Scientist: The target is a TrmB family transcriptional regulator from Halobacteria.

Target sequence: MRYKVAPPPRSLSFLRTAREAIPLVPDSEADCCRAIQTATDVTARETAQKYLVFLQALGLVAESERGYYRTQTDPDRAALASAFEDSVFGVDALLGALGSEPVDAEAAFDTLRDEVPRWERERHADWEAVWLDRVTNLLEWAVLFGLAEETADGYRQSTDGTNQ

Starting binder sequence: GPSAETLEQERLFEEFAREFLAQARENRRENGEEDTEEARKRVKKDLYKAFDDYLKDYYKRNR

In silico complex, binder last:
Amino acid sequence: MRYKVAPPPRSLSFLRTAREAIPLVPDSEADCCRAIQTATDVTARETAQKYLVFLQALGLVAESERGYYRTQTDPDRAALASAFEDSVFGVDALLGALGSEPVDAEAAFDTLRDEVPRWERERHADWEAVWLDRVTNLLEWAVLFGLAEETADGYRQSTDGTNQ
Amino acid sequence: GPSAETLEQERLFEEFAREFLAQARENRRENGEEDTEEARKRVKKDLYKAFDDYLKDYYKRNR
Repeated sequence: MRYKVAPPPRSLSFLRTAREAIPLVPDSEADCCRAIQTATDVTARETAQKYLVFLQALGLVAESERGYYRTQTDPDRAALASAFEDSVFGVDALLGALGSEPVDAEAAFDTLRDEVPRWERERHADWEAVWLDRVTNLLEWAVLFGLAEETADGYRQSTDGTNQ
Repeated sequence: GPSAETLEQERLFEEFAREFLAQARENRRENGEEDTEEARKRVKKDLYKAFDDYLKDYYKRNR
């Protein structure tokens, strides 16, 4: 699954709350976005849509011909980490660019510049700013899911080093 | 160098864009519209949005 935009980072509690707002019986995108806006502090519809798509990338929400619905997947941290790594564009490359020495978001982005497709660079006049923001969001989600570690000096590979 | 995933998106875009732009030129000709810089910019904007939607659908079909 190739979801190229992660929304601004939130907590595991937020993800669970947003997931629970999505019905078990399929509902329209508009109604699911409204449900997220009602259940969380997300005020903008466009932002709610980004979280709906992100829940789908994490395997917590699925899409059918009749709309979106909540899956039976338990949102434990290890399962979320695996889904994030498998489904979100650029995550594998980002994690592969991290080492034991911390780097800030700009340095991580500089390592990943070649991963930004040409059509994306042409689409955005300020594509470096757009993609730096996207990389920053990916790093923060990676830290939340235990795939990376944030230190005072920046981001580095997880010292746990295990797929737990 | 770029990942296999990035290179695949580049290839898909080139194929999609070629067809999209050919259709846009045909539509402009049929409607008697002028080929202005503003029209080209608008078509490019539509191209990127259309490809974004195509790409999401492509990955759903090819999981």

All the structures and binding outcomes we discuss are computed predictions, not measurements.

The first step is S3T, in the binder's opening loop, where serine hydrogen-bonds to target E115 through both backbone and side chain. Is the variant predicted to bind more weakly or more strongly?

Colleague: More weakly. Threonine keeps both bonds and adds packing against E115, so the contacts don't explain the loss. The starting design remains the parent, the one we build on.

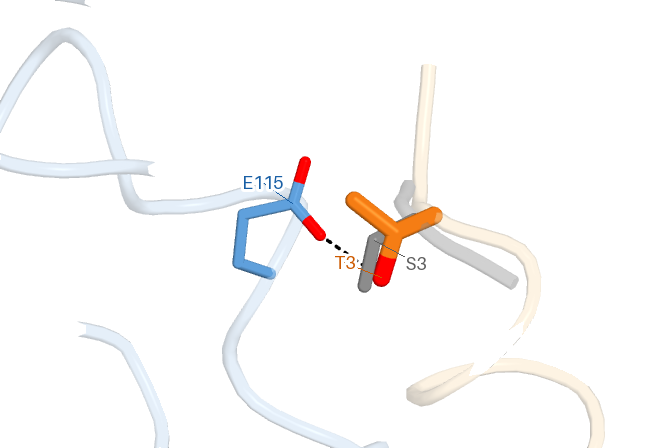
S3T beside target E115, with the old side chain gray, the new one orange and the target residue blue. Throughout, dashed lines are the polar contacts of just the one model drawn; a bond that most other predictions lack is treated as absent in the text.

Scientist: Binder Y48, in helix 2, rests against target E122 and R123. Y48W: keep or toss?

Colleague: Toss; predicted binding worsens. Tryptophan retains R123 but loses E122, suggesting that the larger ring fits this surface less well.

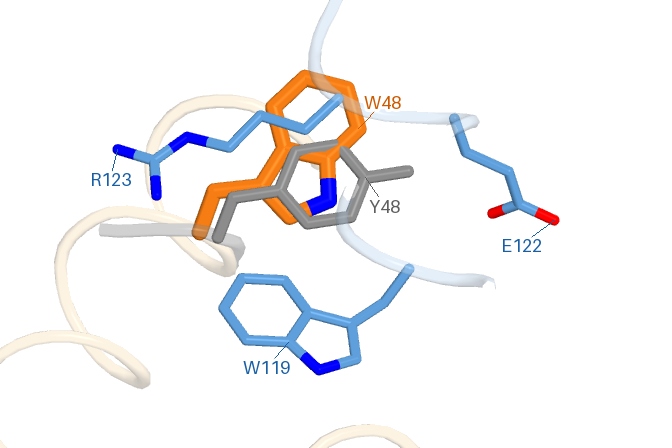
Y48W with target W119, E122 and R123.

Scientist: Binder E10, in helix 1, lies against target P117 and R118, forming a salt bridge with R118 and a hydrogen bond to its backbone. Would E10D be a step backward?

Colleague: No, a predicted step forward, and it becomes the parent. Aspartate gives up the salt bridge but bonds to the backbones of both target R118 and W119, while binder Q9 gains a hydrogen bond to W119. The shorter side chain probably places its carboxylate where it can accept bonds from neighboring backbone NH groups.

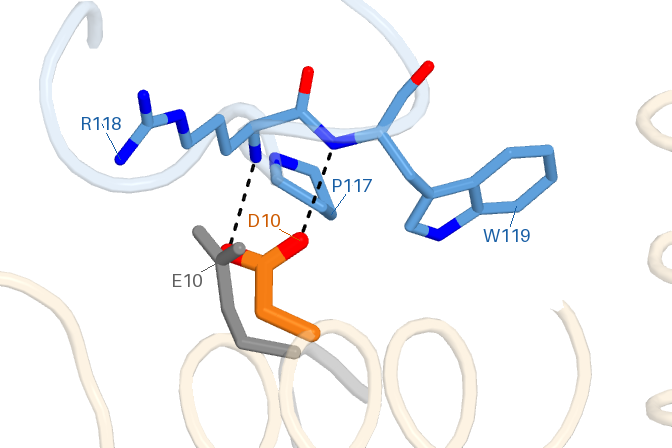
E10D with target P117, R118 and W119.

Scientist: D10N puts a neutral amide in place of that doubly bonded carboxylate. Weaker than the parent, or stronger?

Colleague: Weaker, by prediction. Asparagine holds the backbone of target R118 but loses the W119 bond and the P117 contact. Swapping an acceptor oxygen for a donor group probably suits those backbone NH groups poorly.

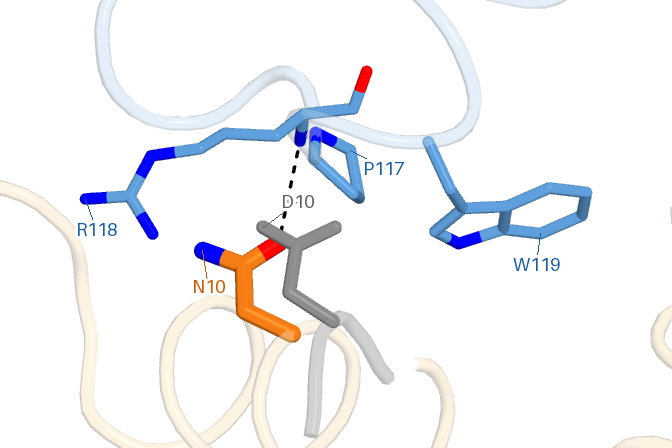
D10N with target P117, R118 and W119.

Scientist: Binder Q9, in helix 1, touches target P117 and hydrogen-bonds to W119. Do we keep Q9W or toss it?

Colleague: Toss it; modelled binding falls. The ring contacts target K4, F89, P117 and W119, but the hydrogen bond disappears, and binder Y48 trades target E122 for W119. Broader packing apparently cannot replace the polar link.

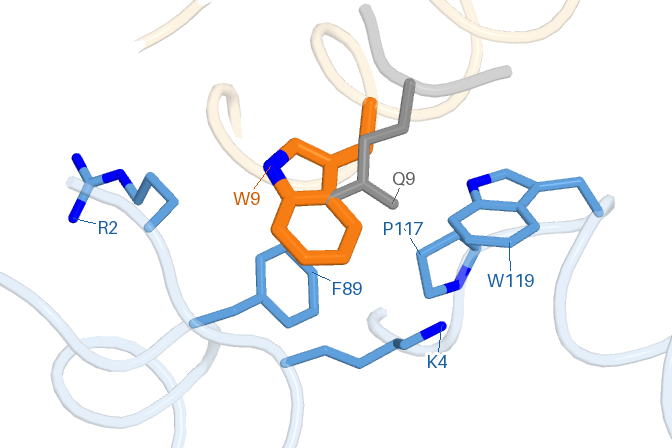
Q9W with target K4, F89, P117 and W119.

Scientist: Next come E5P and D10E together, in helix 1. Binder E5 touches target F89 and forms a salt bridge with R2, while D10 holds the target backbone. Is that a setback?

Colleague: Yes, a large predicted one, with no reliable bound arrangement. D10E undoes the earlier gain, and proline cannot form a salt bridge and may disturb the helix, but their shares of the loss are uncertain.

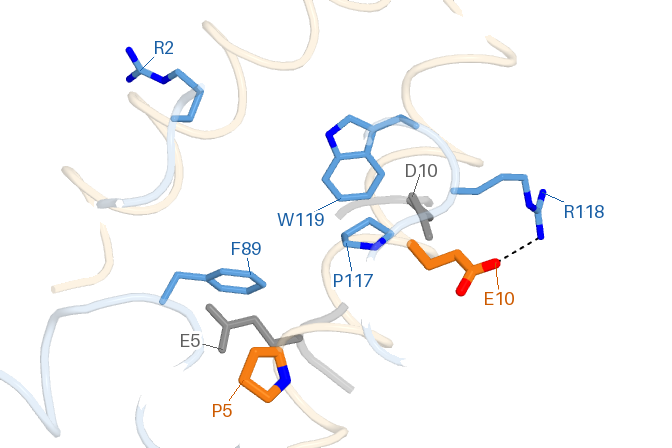
E5P and D10E with target R2, F89, P117, R118 and W119.

Scientist: Binder F51, in helix 2, sits against target W119. Would F51H weaken binding or strengthen it?

Colleague: Weaken it, the prediction says. Histidine still meets W119, but binder Q9 loses its bond there and touches target F89, while binder Y48 swaps target E122 for W119. A smaller, more polar ring may support this cluster less well.

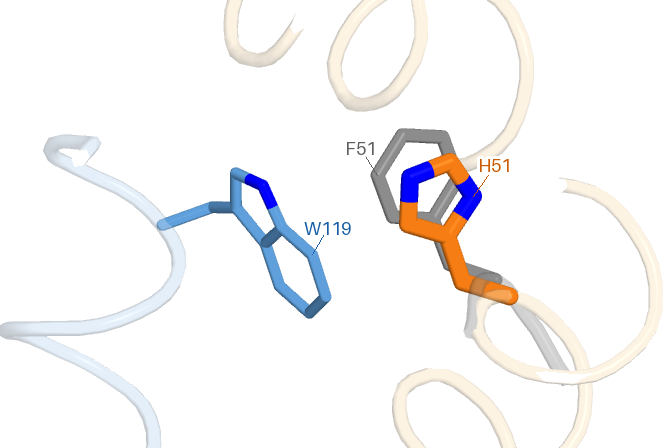
F51H beside target W119.

Scientist: Binder T6, in helix 1, hydrogen-bonds to the backbone and side chain of target E115 and nestles against E115 and P117. T6S: keep or toss?

Colleague: Toss; binding is expected to worsen. Only the bond to the target backbone survives. Threonine's methyl group probably supplies packing and also orients the hydroxyl.

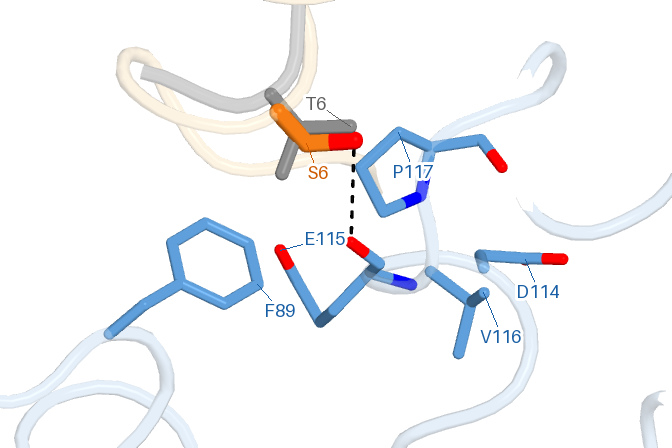
T6S with target E115, V116 and P117.

Scientist: Binder Y58, in helix 2, has no lasting contact with the target. Would Y58W set us back?

Colleague: No, predicted binding improves, and this is the new parent. Tryptophan makes no lasting contact either, so the interface offers no explanation.

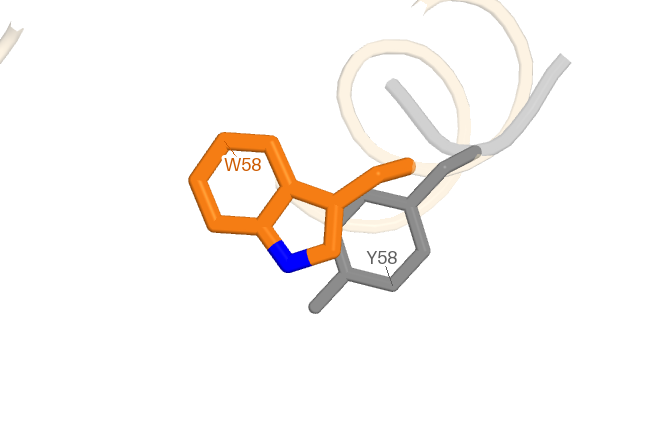
Y58W, with no target residue near enough to draw.

Scientist: Q9N shortens the binder amide that touches target P117 and bonds to W119. Weaker or stronger?

Colleague: Far weaker, as modelled. Asparagine touches target M1 and W119 without the hydrogen bond, and binder L55 also meets M1. Binder T6 and D10 both lose target P117, and D10 loses its bond to the W119 backbone. Glutamine's reach seems to help hold the surrounding network together.

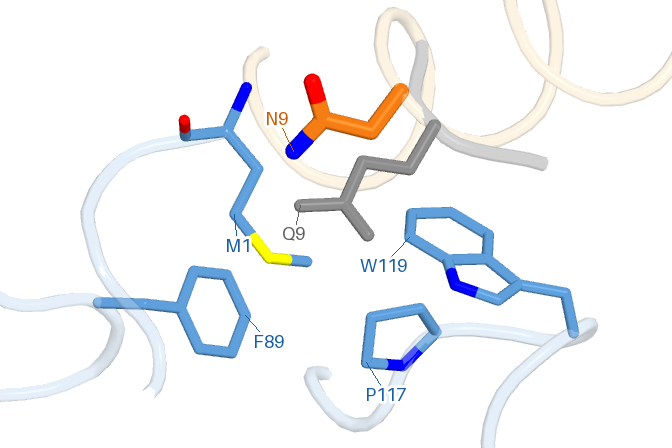
Q9N with target M1, F89, P117 and W119.

Scientist: In the binder's opening loop, G1 grazes target D114 and S3 bonds to target E115. G1Q with S3R: keep or toss?

Colleague: Toss; predicted binding drops sharply, and the binder has no dependable placement. Arginine might look suited to this acidic patch, but the added bulk may not fit. Neither edit can be blamed alone.

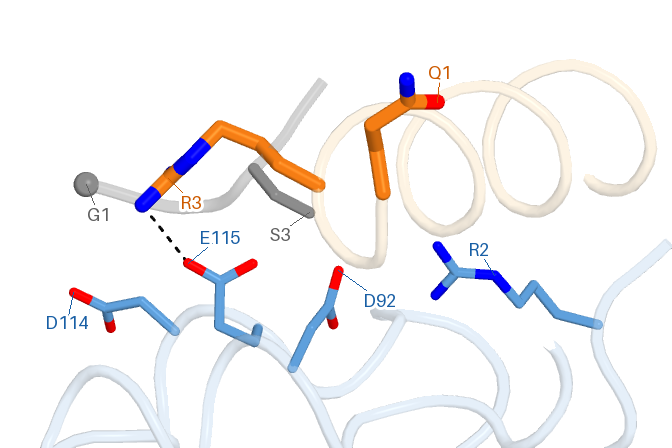
G1Q and S3R with target R2, D92, D114 and E115.

Scientist: Now S3V with K60E. Binder S3 has its bonds to target E115, and K60, in helix 2, forms a salt bridge with target E63. A step backward?

Colleague: Yes, computed binding worsens. Neither new residue holds a contact, and the binder shifts, breaking its P2 contact with target D114, its T6 bond to the E115 side chain and its D52 salt bridge with target K4. Losing the hydroxyl and putting an acid near E63 could both contribute.

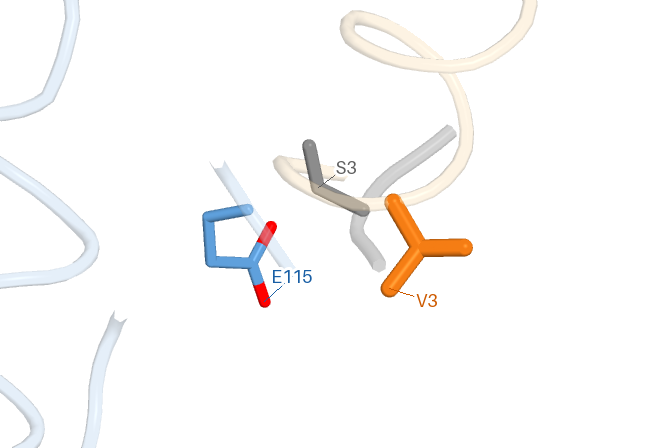
S3V beside target E115.

Scientist: D10L puts leucine where the binder's aspartate bonds to the backbones of target R118 and W119. Should we expect weaker binding or stronger?

Colleague: Much weaker in the prediction, which finds no trustworthy pose. Leucine's side chain cannot accept hydrogen bonds, so it probably leaves those NH groups without a partner.

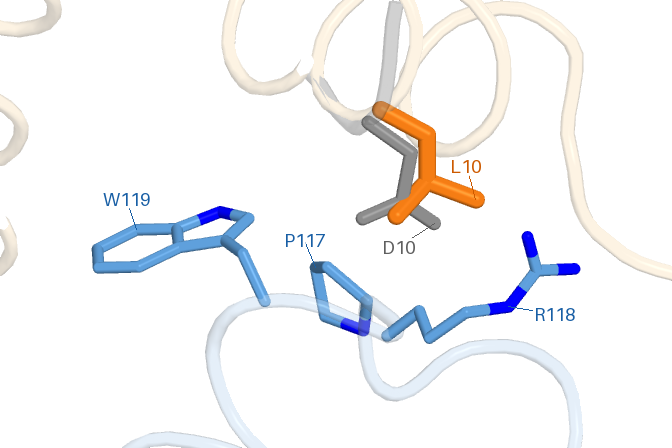
D10L laid onto the earlier design's pose, with target P117, R118 and W119.

Scientist: Binder P2, in the opening loop, leans on target D114. Is P2G one to keep or toss?

Colleague: Toss; modelled binding declines. Glycine only brushes target D114 and E115. It lacks proline's ring and may leave the loop too flexible.

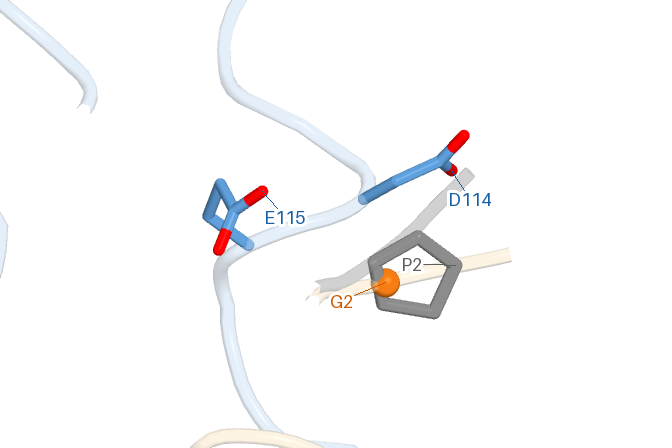
P2G with target D114 and E115.

Scientist: In binder helix 2, F51 contacts target W119 and Y59 contacts target R2. Would F51H with Y59F lose ground?

Colleague: Yes, a great deal, by prediction. Both rings keep their partners, binder Q9, W58 and F59 pick up target M1, and Q9 also meets target F89. However, the Q9 bond to W119 and the salt bridge from binder D52 to target K4 vanish. F51H alone is unfavorable in an earlier parent, so it probably contributes; Y59F is not isolated.

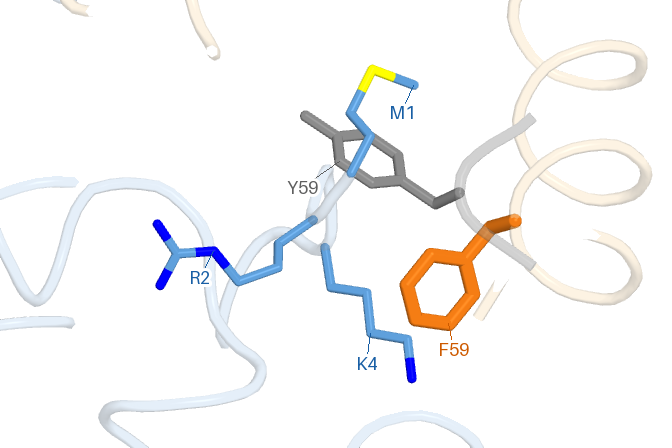
Y59F with target M1, R2 and K4.

Scientist: R63, at the binder's tail, hydrogen-bonds to the backbone of target D86. Would R63L bind more weakly or more strongly?

Colleague: Probably neither; the predictions are roughly equal. Leucine only skims target R2, which suggests the terminal bond matters little. The parent keeps R63.

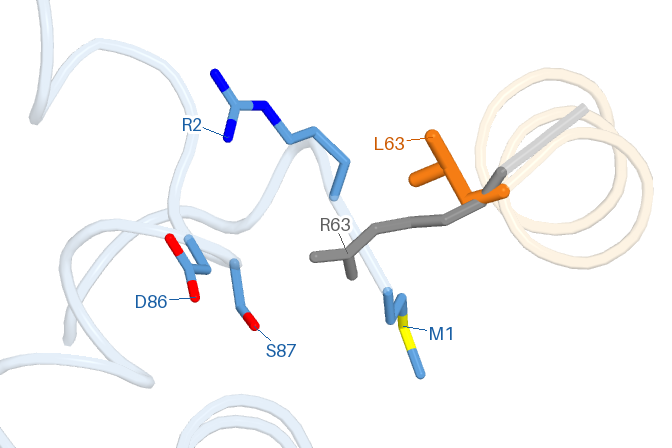
R63L with target M1, R2, D86 and S87.

Scientist: Q9M replaces the binder glutamine that lies on target P117 and bonds to W119. Keep or toss?

Colleague: Toss; expected binding is far worse. Methionine contacts target Y3, F89 and P117, and binder Y59 gains target M1 and Y3, but the W119 bond is gone. Tryptophan and asparagine lose it too, so that bond is probably what favors glutamine.

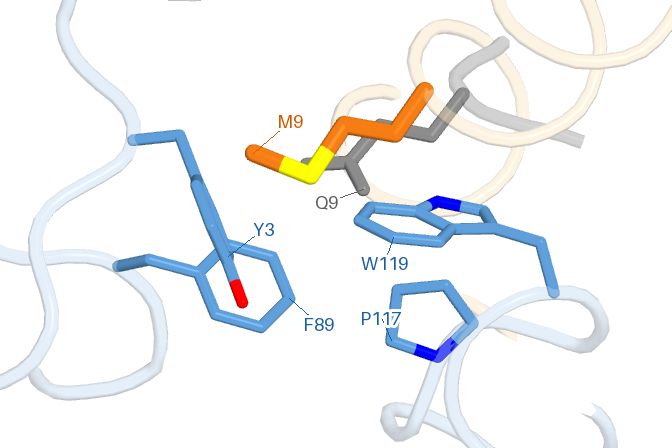
Q9M with target Y3, F89, P117 and W119.

Scientist: Now E5D with K56L. Binder E5, in helix 1, pairs with target R2 and touches F89, while K56, in helix 2, has no persistent contact. Is that a step backward?

Colleague: No, a predicted step forward, and both edits enter the parent. Aspartate keeps the salt bridge and the F89 contact, while leucine settles against target Y3 and V53. Binder Y59 gains target M1, and binder P2 leaves target D114. The new hydrophobic packing is a plausible reason, though neither edit is tested alone.

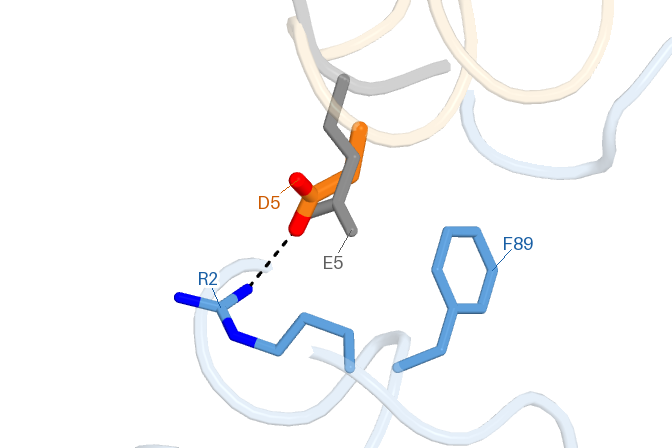
E5D with target R2 and F89.

Scientist: Binder D46, in helix 2, makes no regular contact with the target. Is D46N weaker than the parent, or stronger?

Colleague: About equal, as computed. Asparagine makes no regular contact either, so this charge seems unimportant to binding. The parent stays as it is.

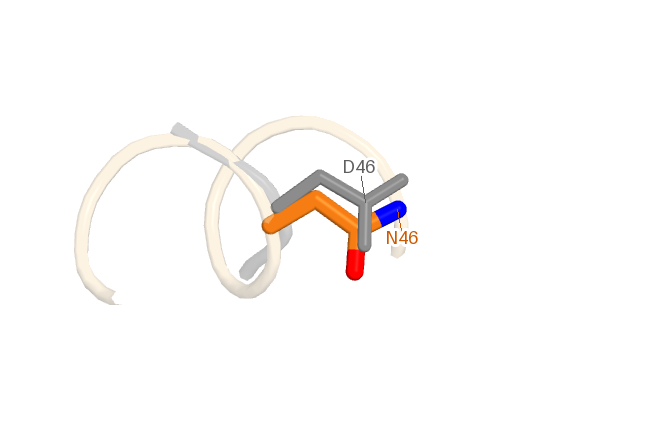
D46N, with no target residue near enough to draw.

Scientist: Which design comes out best overall?

Colleague: The one carrying E5D, E10D, K56L and Y58W. It is predicted to bind far better than the start, with a confidently modelled interface.

Final binder sequence: GPSADTLEQDRLFEEFAREFLAQARENRRENGEEDTEEARKRVKKDLYKAFDDYLLDWYKRNR

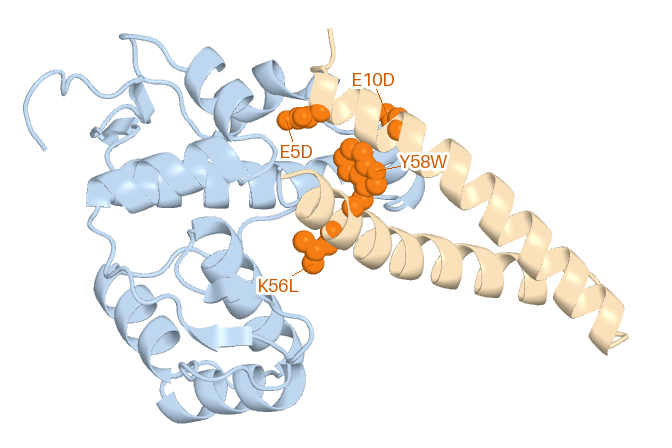
The whole final complex, with the target pale blue, the binder pale orange and side chains that differ from the start as orange spheres.

Scientist: So what does this target want from a binder?

Colleague: The predictions favor precisely sized polar side chains along target E115 to W119. Binder S3 and T6 hold E115, Q9 reaches W119, and D10 accepts bonds from the R118 and W119 backbones. Around them, the binder's aromatic F13, Y48 and F51 gather against target W119.

Further out, the favored design matches charges: binder D5 with target R2, E14 with target R118, D52 with target K4 and R123, and K60 with target E63. Binder L56 offers a hydrophobic side chain to target Y3 and V53, and Y59 covers target M1 and R2. Binder W58 is favored too, for no evident reason at the interface.

The predictions argue against replacing binder Q9 or D10, even with close relatives, and against trimming T6, enlarging Y48, putting histidine at 51 or disturbing P2 and S3. Above all, they disfavor extra packing that comes at the cost of the hydrogen bonds around target W119.